# Side-chain swaps in a nanobody against UPF0235 protein EYP97_04080

The target is UPF0235 protein EYP97_04080 from Actinomycetota.

Target sequence: MTRRVSDLTGLWCVLEVRVTPNARRNDVRLVEGTIRIRVGAAPEDGRATEAARRALARALGLRRPAVNLEVGATSRTKRFRVNGIDGSEALRRLAG

Starting nanobody, numbered sequentially along the chain: EVQLVESGGGLVQAGGSLRLFCAASGFTFSDYDFAWLRQAPGKRREWVAYINRDGKTNYADSVRDRFTISRDNAKNTVSLQMNSLKPEDTAIYFCAAFYFEREPGGGSELVGFHWGQGTQVTVSS

The predicted pose of the binder on its target:
Amino acid sequence: MTRRVSDLTGLWCVLEVRVTPNARRNDVRLVEGTIRIRVGAAPEDGRATEAARRALARALGLRRPAVNLEVGATSRTKRFRVNGIDGSEALRRLAG
Amino acid sequence: EVQLVESGGGLVQAGGSLRLFCAASGFTFSDYDFAWLRQAPGKRREWVAYINRDGKTNYADSVRDRFTISRDNAKNTVSLQMNSLKPEDTAIYFCAAFYFEREPGGGSELVGFHWGQGTQVTVSS
Repeated sequence: MTRRVSDLTGLWCVLEVRVTPNARRNDVRLVEGTIRIRVGAAPEDGRATEAARRALARALGLRRPAVNLEVGATSRTKRFRVNGIDGSEALRRLAG
Repeated sequence: EVQLVESGGGLVQAGGSLRLFCAASGFTFSDYDFAWLRQAPGKRREWVAYINRDGKTNYADSVRDRFTISRDNAKNTVSLQMNSLKPEDTAIYFCAAFYFEREPGGGSELVGFHWGQGTQVTVSS
């Protein structure tokens, strides 16, 4: 068993997101059931990925260590592991 | 095959009420989370209300205390009671369904989501 930050509840989920780098503004929104993240950061050197990770954590009301990239370091479609809540709760928090 | 069919839309005066229904078929209704979303002309589709399979809800701030989402697992329906309607509530309203598969160790993954065709709500001054 791998212990993660924010693992106090035992709940976790994996969220698939689409990241748009070099955007005019940062946001996280649900678009037809998909999670879309816009970040001002450039795509190079992991900067857009790190900005997306932070934006997602903020949108979910979680500390940054609770959200970690699992897949998609070089892709605009990324999968983040989220510790502390399940996917139903994550979507509920983003709906609004 | 999953199907969601919205109904109950129409024209209503500001201050009035309307109840939307979403009939669901083709899946085990009680295993799903549901939502209502809406799209006004020229705007992005926005989330209105959410209800998980345990009945826990969330609402957009703009509709909180005016709209109520509910589910009837016996009739396979989700409804949205809309009170104190305002012209800015004018939109096409969509029902959506979300399935989360539970994984070992407390994990979950969204493995299915579906949308209906929508129903028009028009609120006049």

All the structures and binding effects here are computed predictions, and none has been measured.

## CDR3 at target W12 and the G87 end of the helix

The first design carries E103F in CDR3 and is predicted to bind the target much more tightly. The glutamate lies against target W12, whereas the phenylalanine only grazes it, and binder E109 picks up a contact with target V14. Those contacts hardly explain so large a gain, though removing a charge from beside a tryptophan ring may help. This design becomes the template, meaning the best so far, on which the next swap is built and against which it is judged.

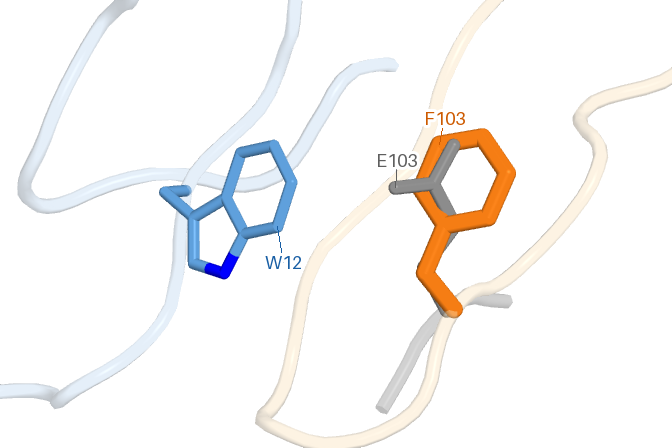
E103F beside target W12, with the old side chain in gray, the new one in orange and the target in blue. Each close-up shows one of several predicted models, with close polar atoms joined by dashes; the description keeps to bonds found in a majority of the models.

According to the prediction, F100S makes the binder far worse at holding the target. In the template, this CDR3 ring covers G87, S88 and L91 on a target helix. With serine, the binder cannot be placed reliably, so there are no new contacts to read. A small polar group probably cannot replace that much nonpolar surface. The template keeps F100.

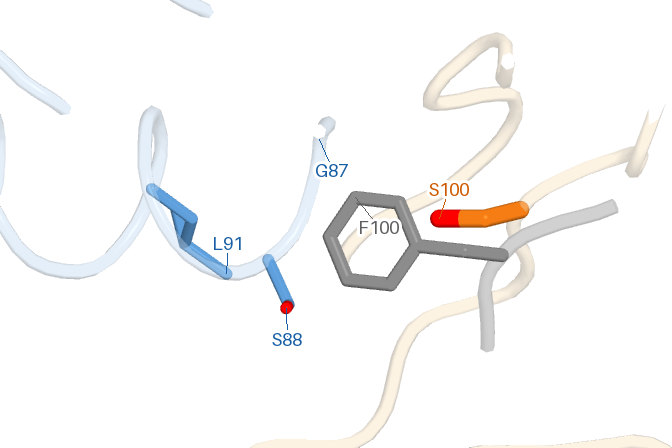
F100S with target G87, S88 and L91.

Predicted binding after T57W in CDR2 and S108N in CDR3 is sharply reduced. The backbone of T57 hydrogen-bonds to target R92, while W57 finds no lasting contact. N108 retains the serine's backbone pairing with target W12 and V14 and its hydrogen bond to the target G87 backbone. However, the binder shifts, and its D33 loses a hydrogen bond to target S88. Either larger side chain could be responsible, and neither is kept.

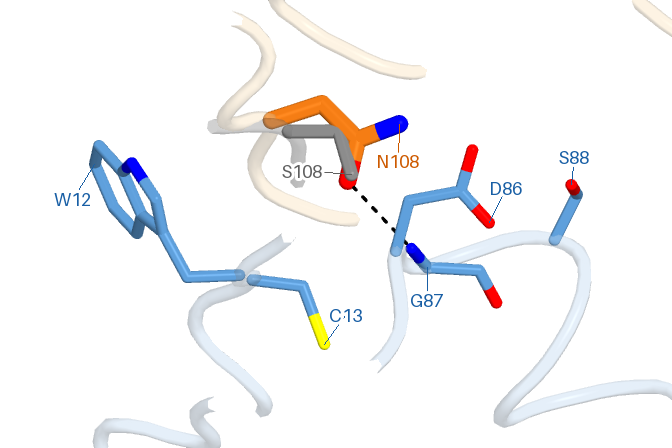
S108N among target W12, C13, D86, G87 and S88.

The sequence containing F100L binds more loosely in the model. Leucine still covers target G87 and S88 but misses L91, and the binder settles differently, again without the bond from its D33 to target S88. Taken with the serine result, this suggests that a hydrophobic side chain does part of the job and the reach of the ring does the rest. F100 stays.

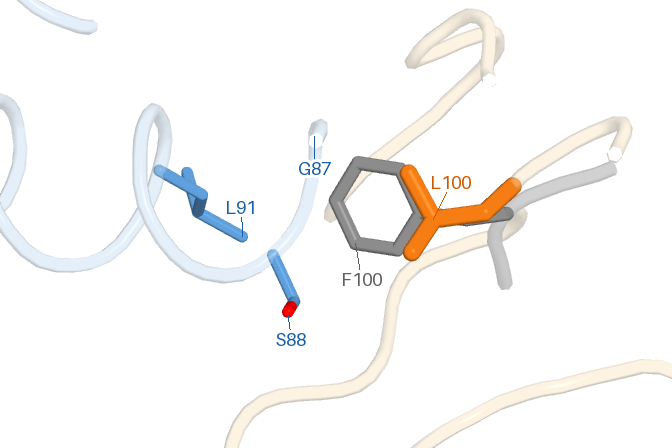
F100L with target G87, S88 and L91.

## CDR2 along the target helix

Y50R is predicted to leave the binder far worse at holding the target. The tyrosine lies across target L91, R92 and A95, a good surface for a broad ring. Arginine instead turns to target S88 and hydrogen-bonds to it, while binder T57 and N58 both lose their bonds to target R92. The new polar contacts seem a poor trade for that stretch of helix, and the template is unchanged.

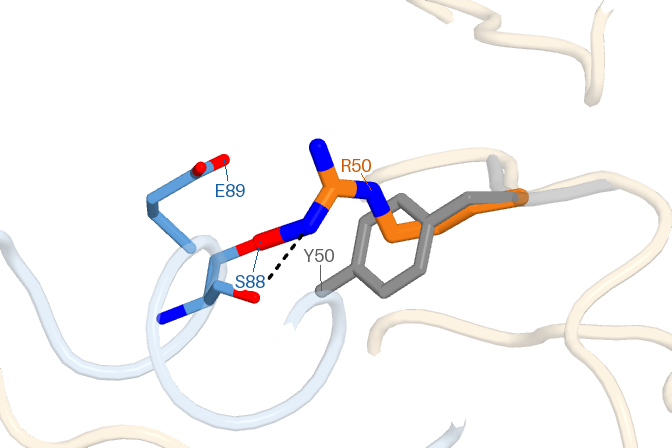
Y50R near target S88 and E89, with the old binder laid onto the new pose.

After N58Y, computed binding is reduced. The asparagine rests against target R92 and hydrogen-bonds to its backbone, whereas tyrosine only brushes that residue. Binder T57 also loses its bond to target R92, and binder Y50 comes off target A95. A short amide probably fits where a ring unsettles its neighbors, so N58 remains.

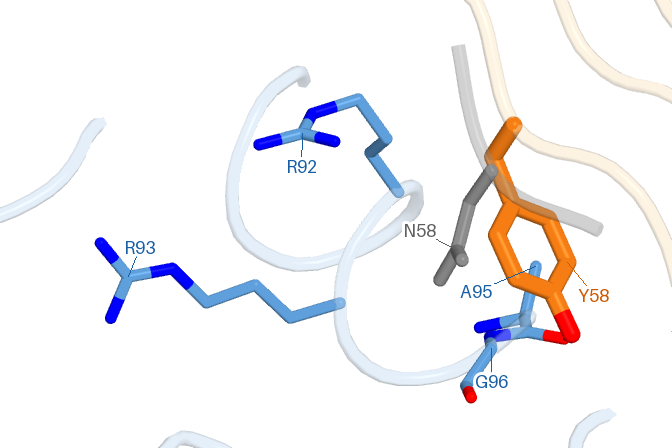
N58Y beside target R92, R93, A95 and G96.

## The CDR3 backbone and the CDR2 face

The design containing G106V is expected to bind far more loosely. G106 makes a backbone-to-backbone hydrogen bond with W12 on a target strand, and the valine version yields no trustworthy model of the complex. Glycine allows tight turns and close approaches that a branched side chain resists, which is a plausible but unconfirmed reason. The swap is dropped.

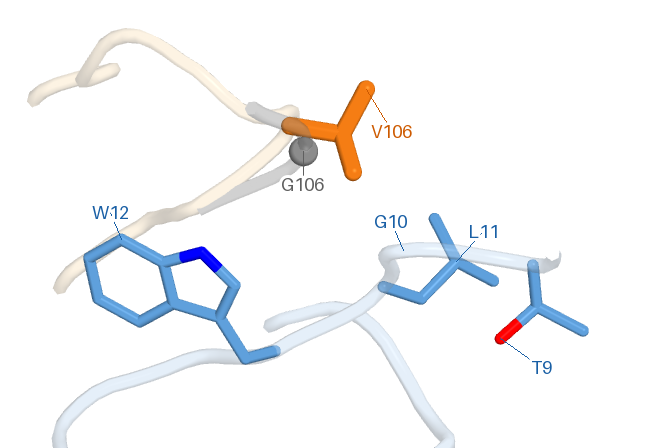
G106V beside target T9, G10, L11 and W12.

By the prediction, T57V with S108T makes the binder much worse at holding on. V57 loses the backbone bond to target R92, while T108 keeps the serine's bonds to target W12, V14 and G87. The binder moves, taking its Y50 off target L91 and its W47 off target L30. Both swaps look mild, but one removes a hydroxyl and the other adds a methyl group next to paired backbones. Their effects cannot be separated, and neither goes forward.

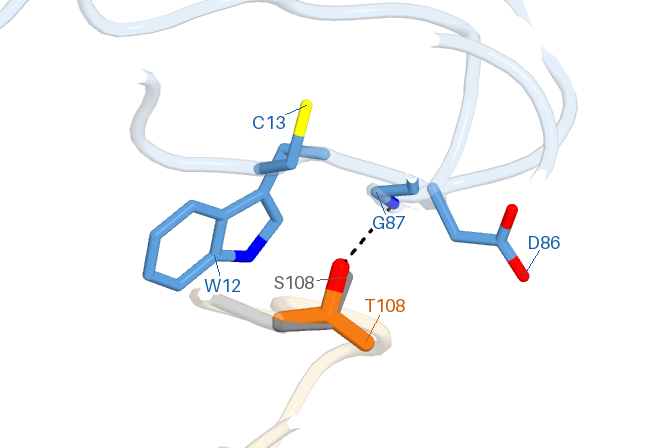
S108T among target W12, C13, D86 and G87.

Modelled binding after Y50S and G105S falls steeply. S50 has no stable contact where the tyrosine spanned the target helix, and S105 only skims target T9 and W12 where the glycine backbone bonded to W12. The binder shifts, and a new backbone bond from its L110 to target V14 evidently does not compensate. Losing the ring would fit the Y50R result, but G105S may contribute too. The template keeps both original residues.

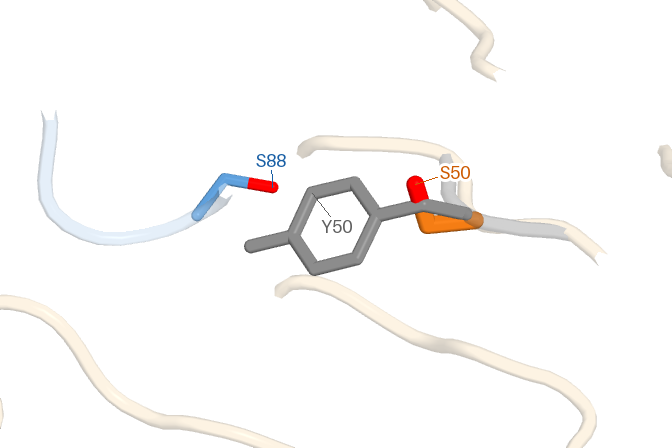
Y50S near target S88, with the old binder superimposed on the new pose.

## Side chains around target R92 and W12

The sequence containing N52T and Y59W, both in CDR2, is predicted to bind more tightly. N52 only grazes target S88 and R92, whereas T52 settles against R92, perhaps helped by its methyl group. W59 stays peripheral, brushing target A95 as well as the G96 that the tyrosine reached. Binder S108 also gains a hydrogen bond to the target W12 backbone. Neither swap can take the credit alone, and both enter the template.

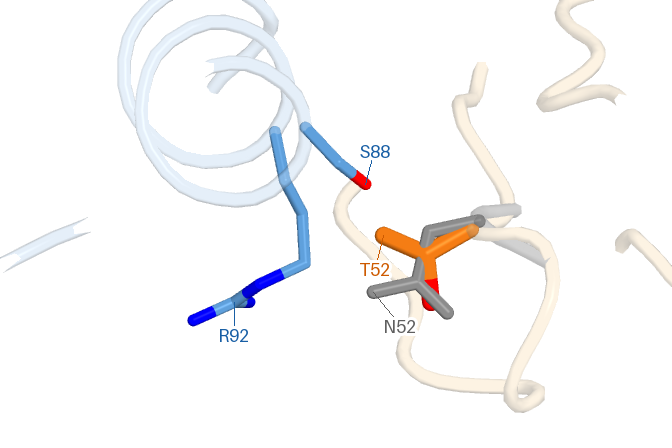
N52T with target S88 and R92.

According to the model, F103W makes the binder no better or worse at holding the target. In the current template F103 rests against target W12, and tryptophan does the same. The larger ring appears to add nothing useful, so F103 stays.

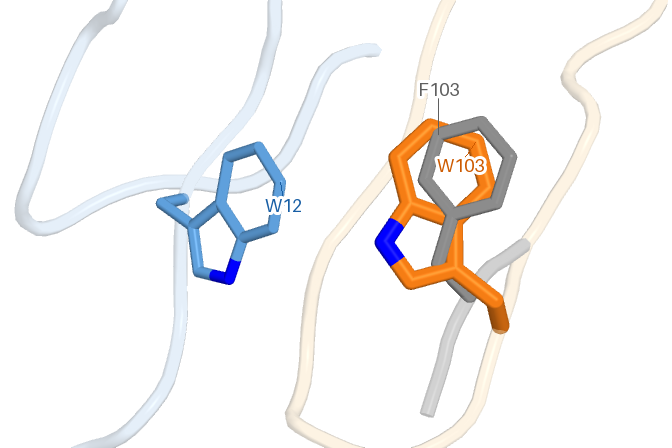
F103W beside target W12.

Predicted binding after K56R in CDR2 and F113Q in CDR3 is improved. Arginine keeps the lysine's salt bridge to target E89 and remains near the positive target R92, though it no longer presses against it. Q113 only lightly meets target E32 and G33, where the phenylalanine sat closely, and the extra bond from binder S108 to target W12 disappears. The contacts do not explain the gain, although a polar side chain may suit that acidic loop better. Both swaps are carried forward.

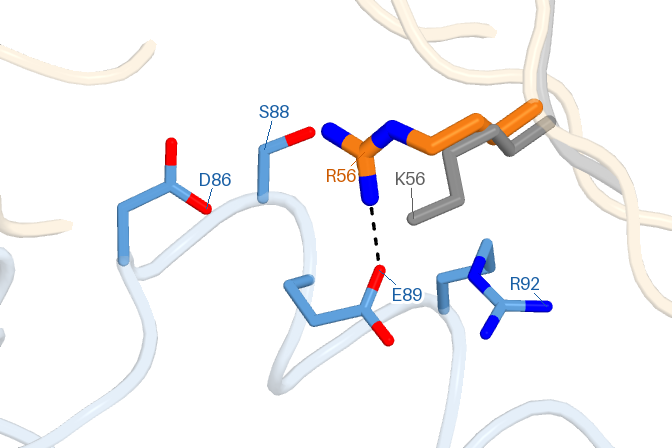
K56R near target D86, S88, E89 and R92.

## The target strand edge and the neighboring helix

The design with F100Y and S108D is computed to bind far more loosely. Y100 contacts target G87 and hydrogen-bonds to its backbone, but gives up target S88 and L91. D108 keeps the bonds to target V14 and G87 but loses the backbone pairing with W12, and the binder shifts. The added hydroxyl, the new charge or both may disturb a close fit. Neither swap is retained.

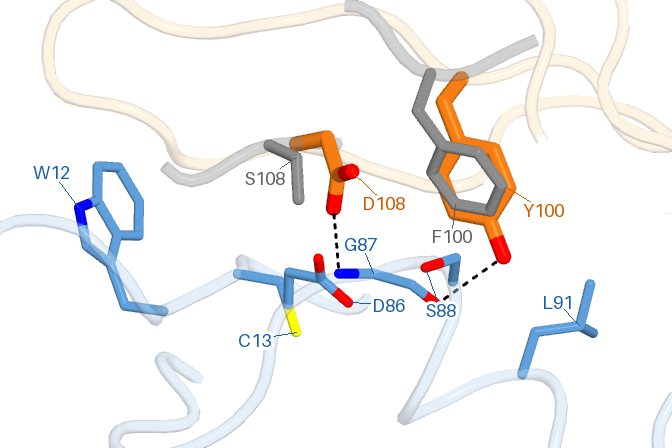
S108D and F100Y with target W12, C13, D86, G87, S88 and L91.

The prediction has R56Y with G106L making the binder much worse at holding the target. Y56 loses the salt bridge to target E89 and finds no stable replacement. L106 preserves the backbone bond to target W12 and even adds contacts with target G10 and L11, so extra contact is no guarantee of a better design. The lost charge pair and the lost glycine are both plausible causes, and the template stands.

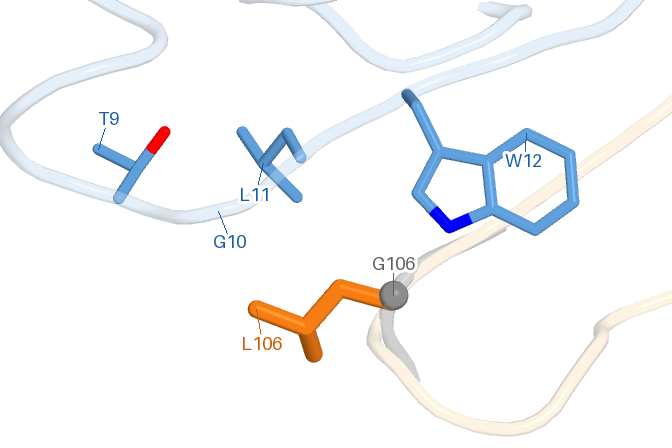
G106L beside target T9, G10, L11 and W12.

Expected binding after W59H and S108W is greatly reduced. In the template, W59 just brushes target G96, while S108 bonds to target W12, V14 and G87. The new design has no dependable docked structure. Crowding at binder position 108 is the likelier explanation, although the pair does not isolate it. Both swaps are discarded.

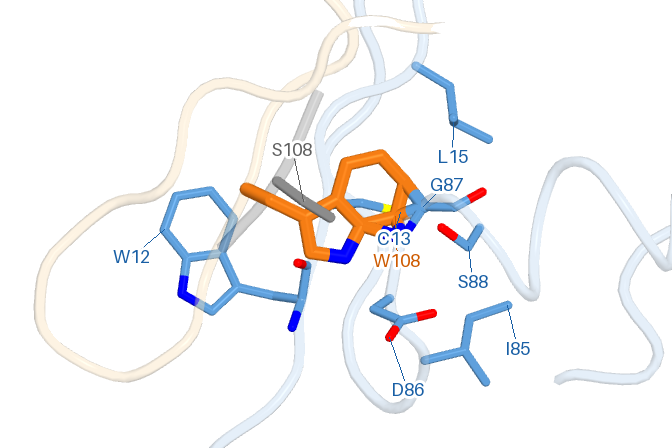
S108W among target W12, C13, L15, I85, D86, G87 and S88.

The sequence containing N58D and G106Y is predicted to bind much more loosely. D58 gives up the asparagine's hold on target R92 and forms a salt bridge with target R4, but also sits near the negative target E89. Y106 keeps the backbone bond to target W12 and leans on target L11. As the binder moves, its framework R45 loses a salt bridge to target E32 and its W47 lets go of target L30. Either swap could drive this rearrangement, and neither is kept.

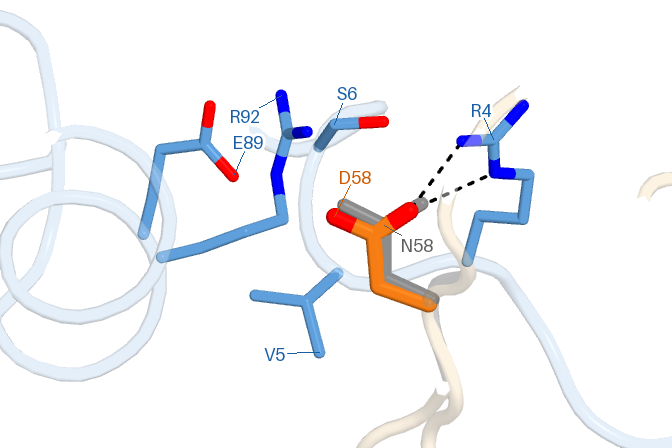
N58D near target R4, V5, S6, E89 and R92, with the old binder laid onto the new pose.

## The whole interface

The best design of the series carries N52T, K56R, Y59W, E103F and F113Q. Its interface is modelled with confidence, and its predicted binding is far better than that of the start.

Final sequence: EVQLVESGGGLVQAGGSLRLFCAASGFTFSDYDFAWLRQAPGKRREWVAYITRDGRTNWADSVRDRFTISRDNAKNTVSLQMNSLKPEDTAIYFCAAFYFERFPGGGSELVGQHWGQGTQVTVSS

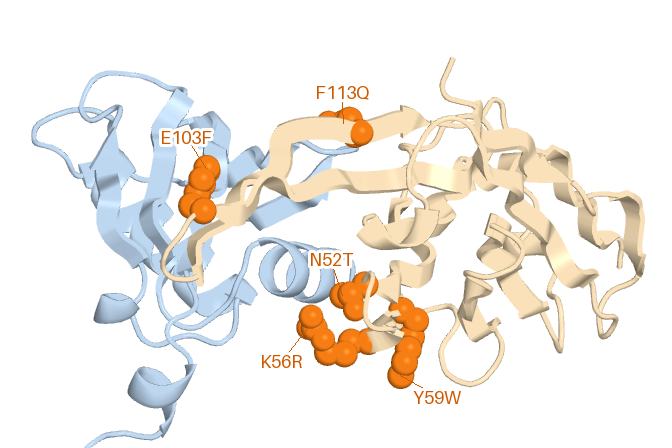
The final complex, with the target in pale blue, the binder in pale orange and the side chains that differ from the start as orange spheres.

On the target helix, the predictions favor aromatic cover from binder F100 over target G87, S88 and L91, and from binder Y50 over target L91, R92 and A95. They also favor compact polar residues at binder positions 52, 57 and 58 around target R92, and a positive residue at 56 facing target E89. The evidence for 52, 56 and 57 comes only from paired swaps. Binder R45 and W47 add framework contacts around target L30 and E32, though neither is varied here.

Along the target strand, the predictions favor a slim CDR3, with G105, G106 and S108 bonding through their backbones to target W12 and, for S108, V14. Every design that enlarges one of these fares far worse, although only G106V is tested alone. Binder position 103 prefers an aromatic ring to glutamate beside target W12, with phenylalanine and tryptophan about equal.

The swaps to avoid, on these predictions, are those that add bulk to the small CDR3 residues, remove the ring at binder position 50 or 100, or break the CDR2 hydrogen bonds to target R92.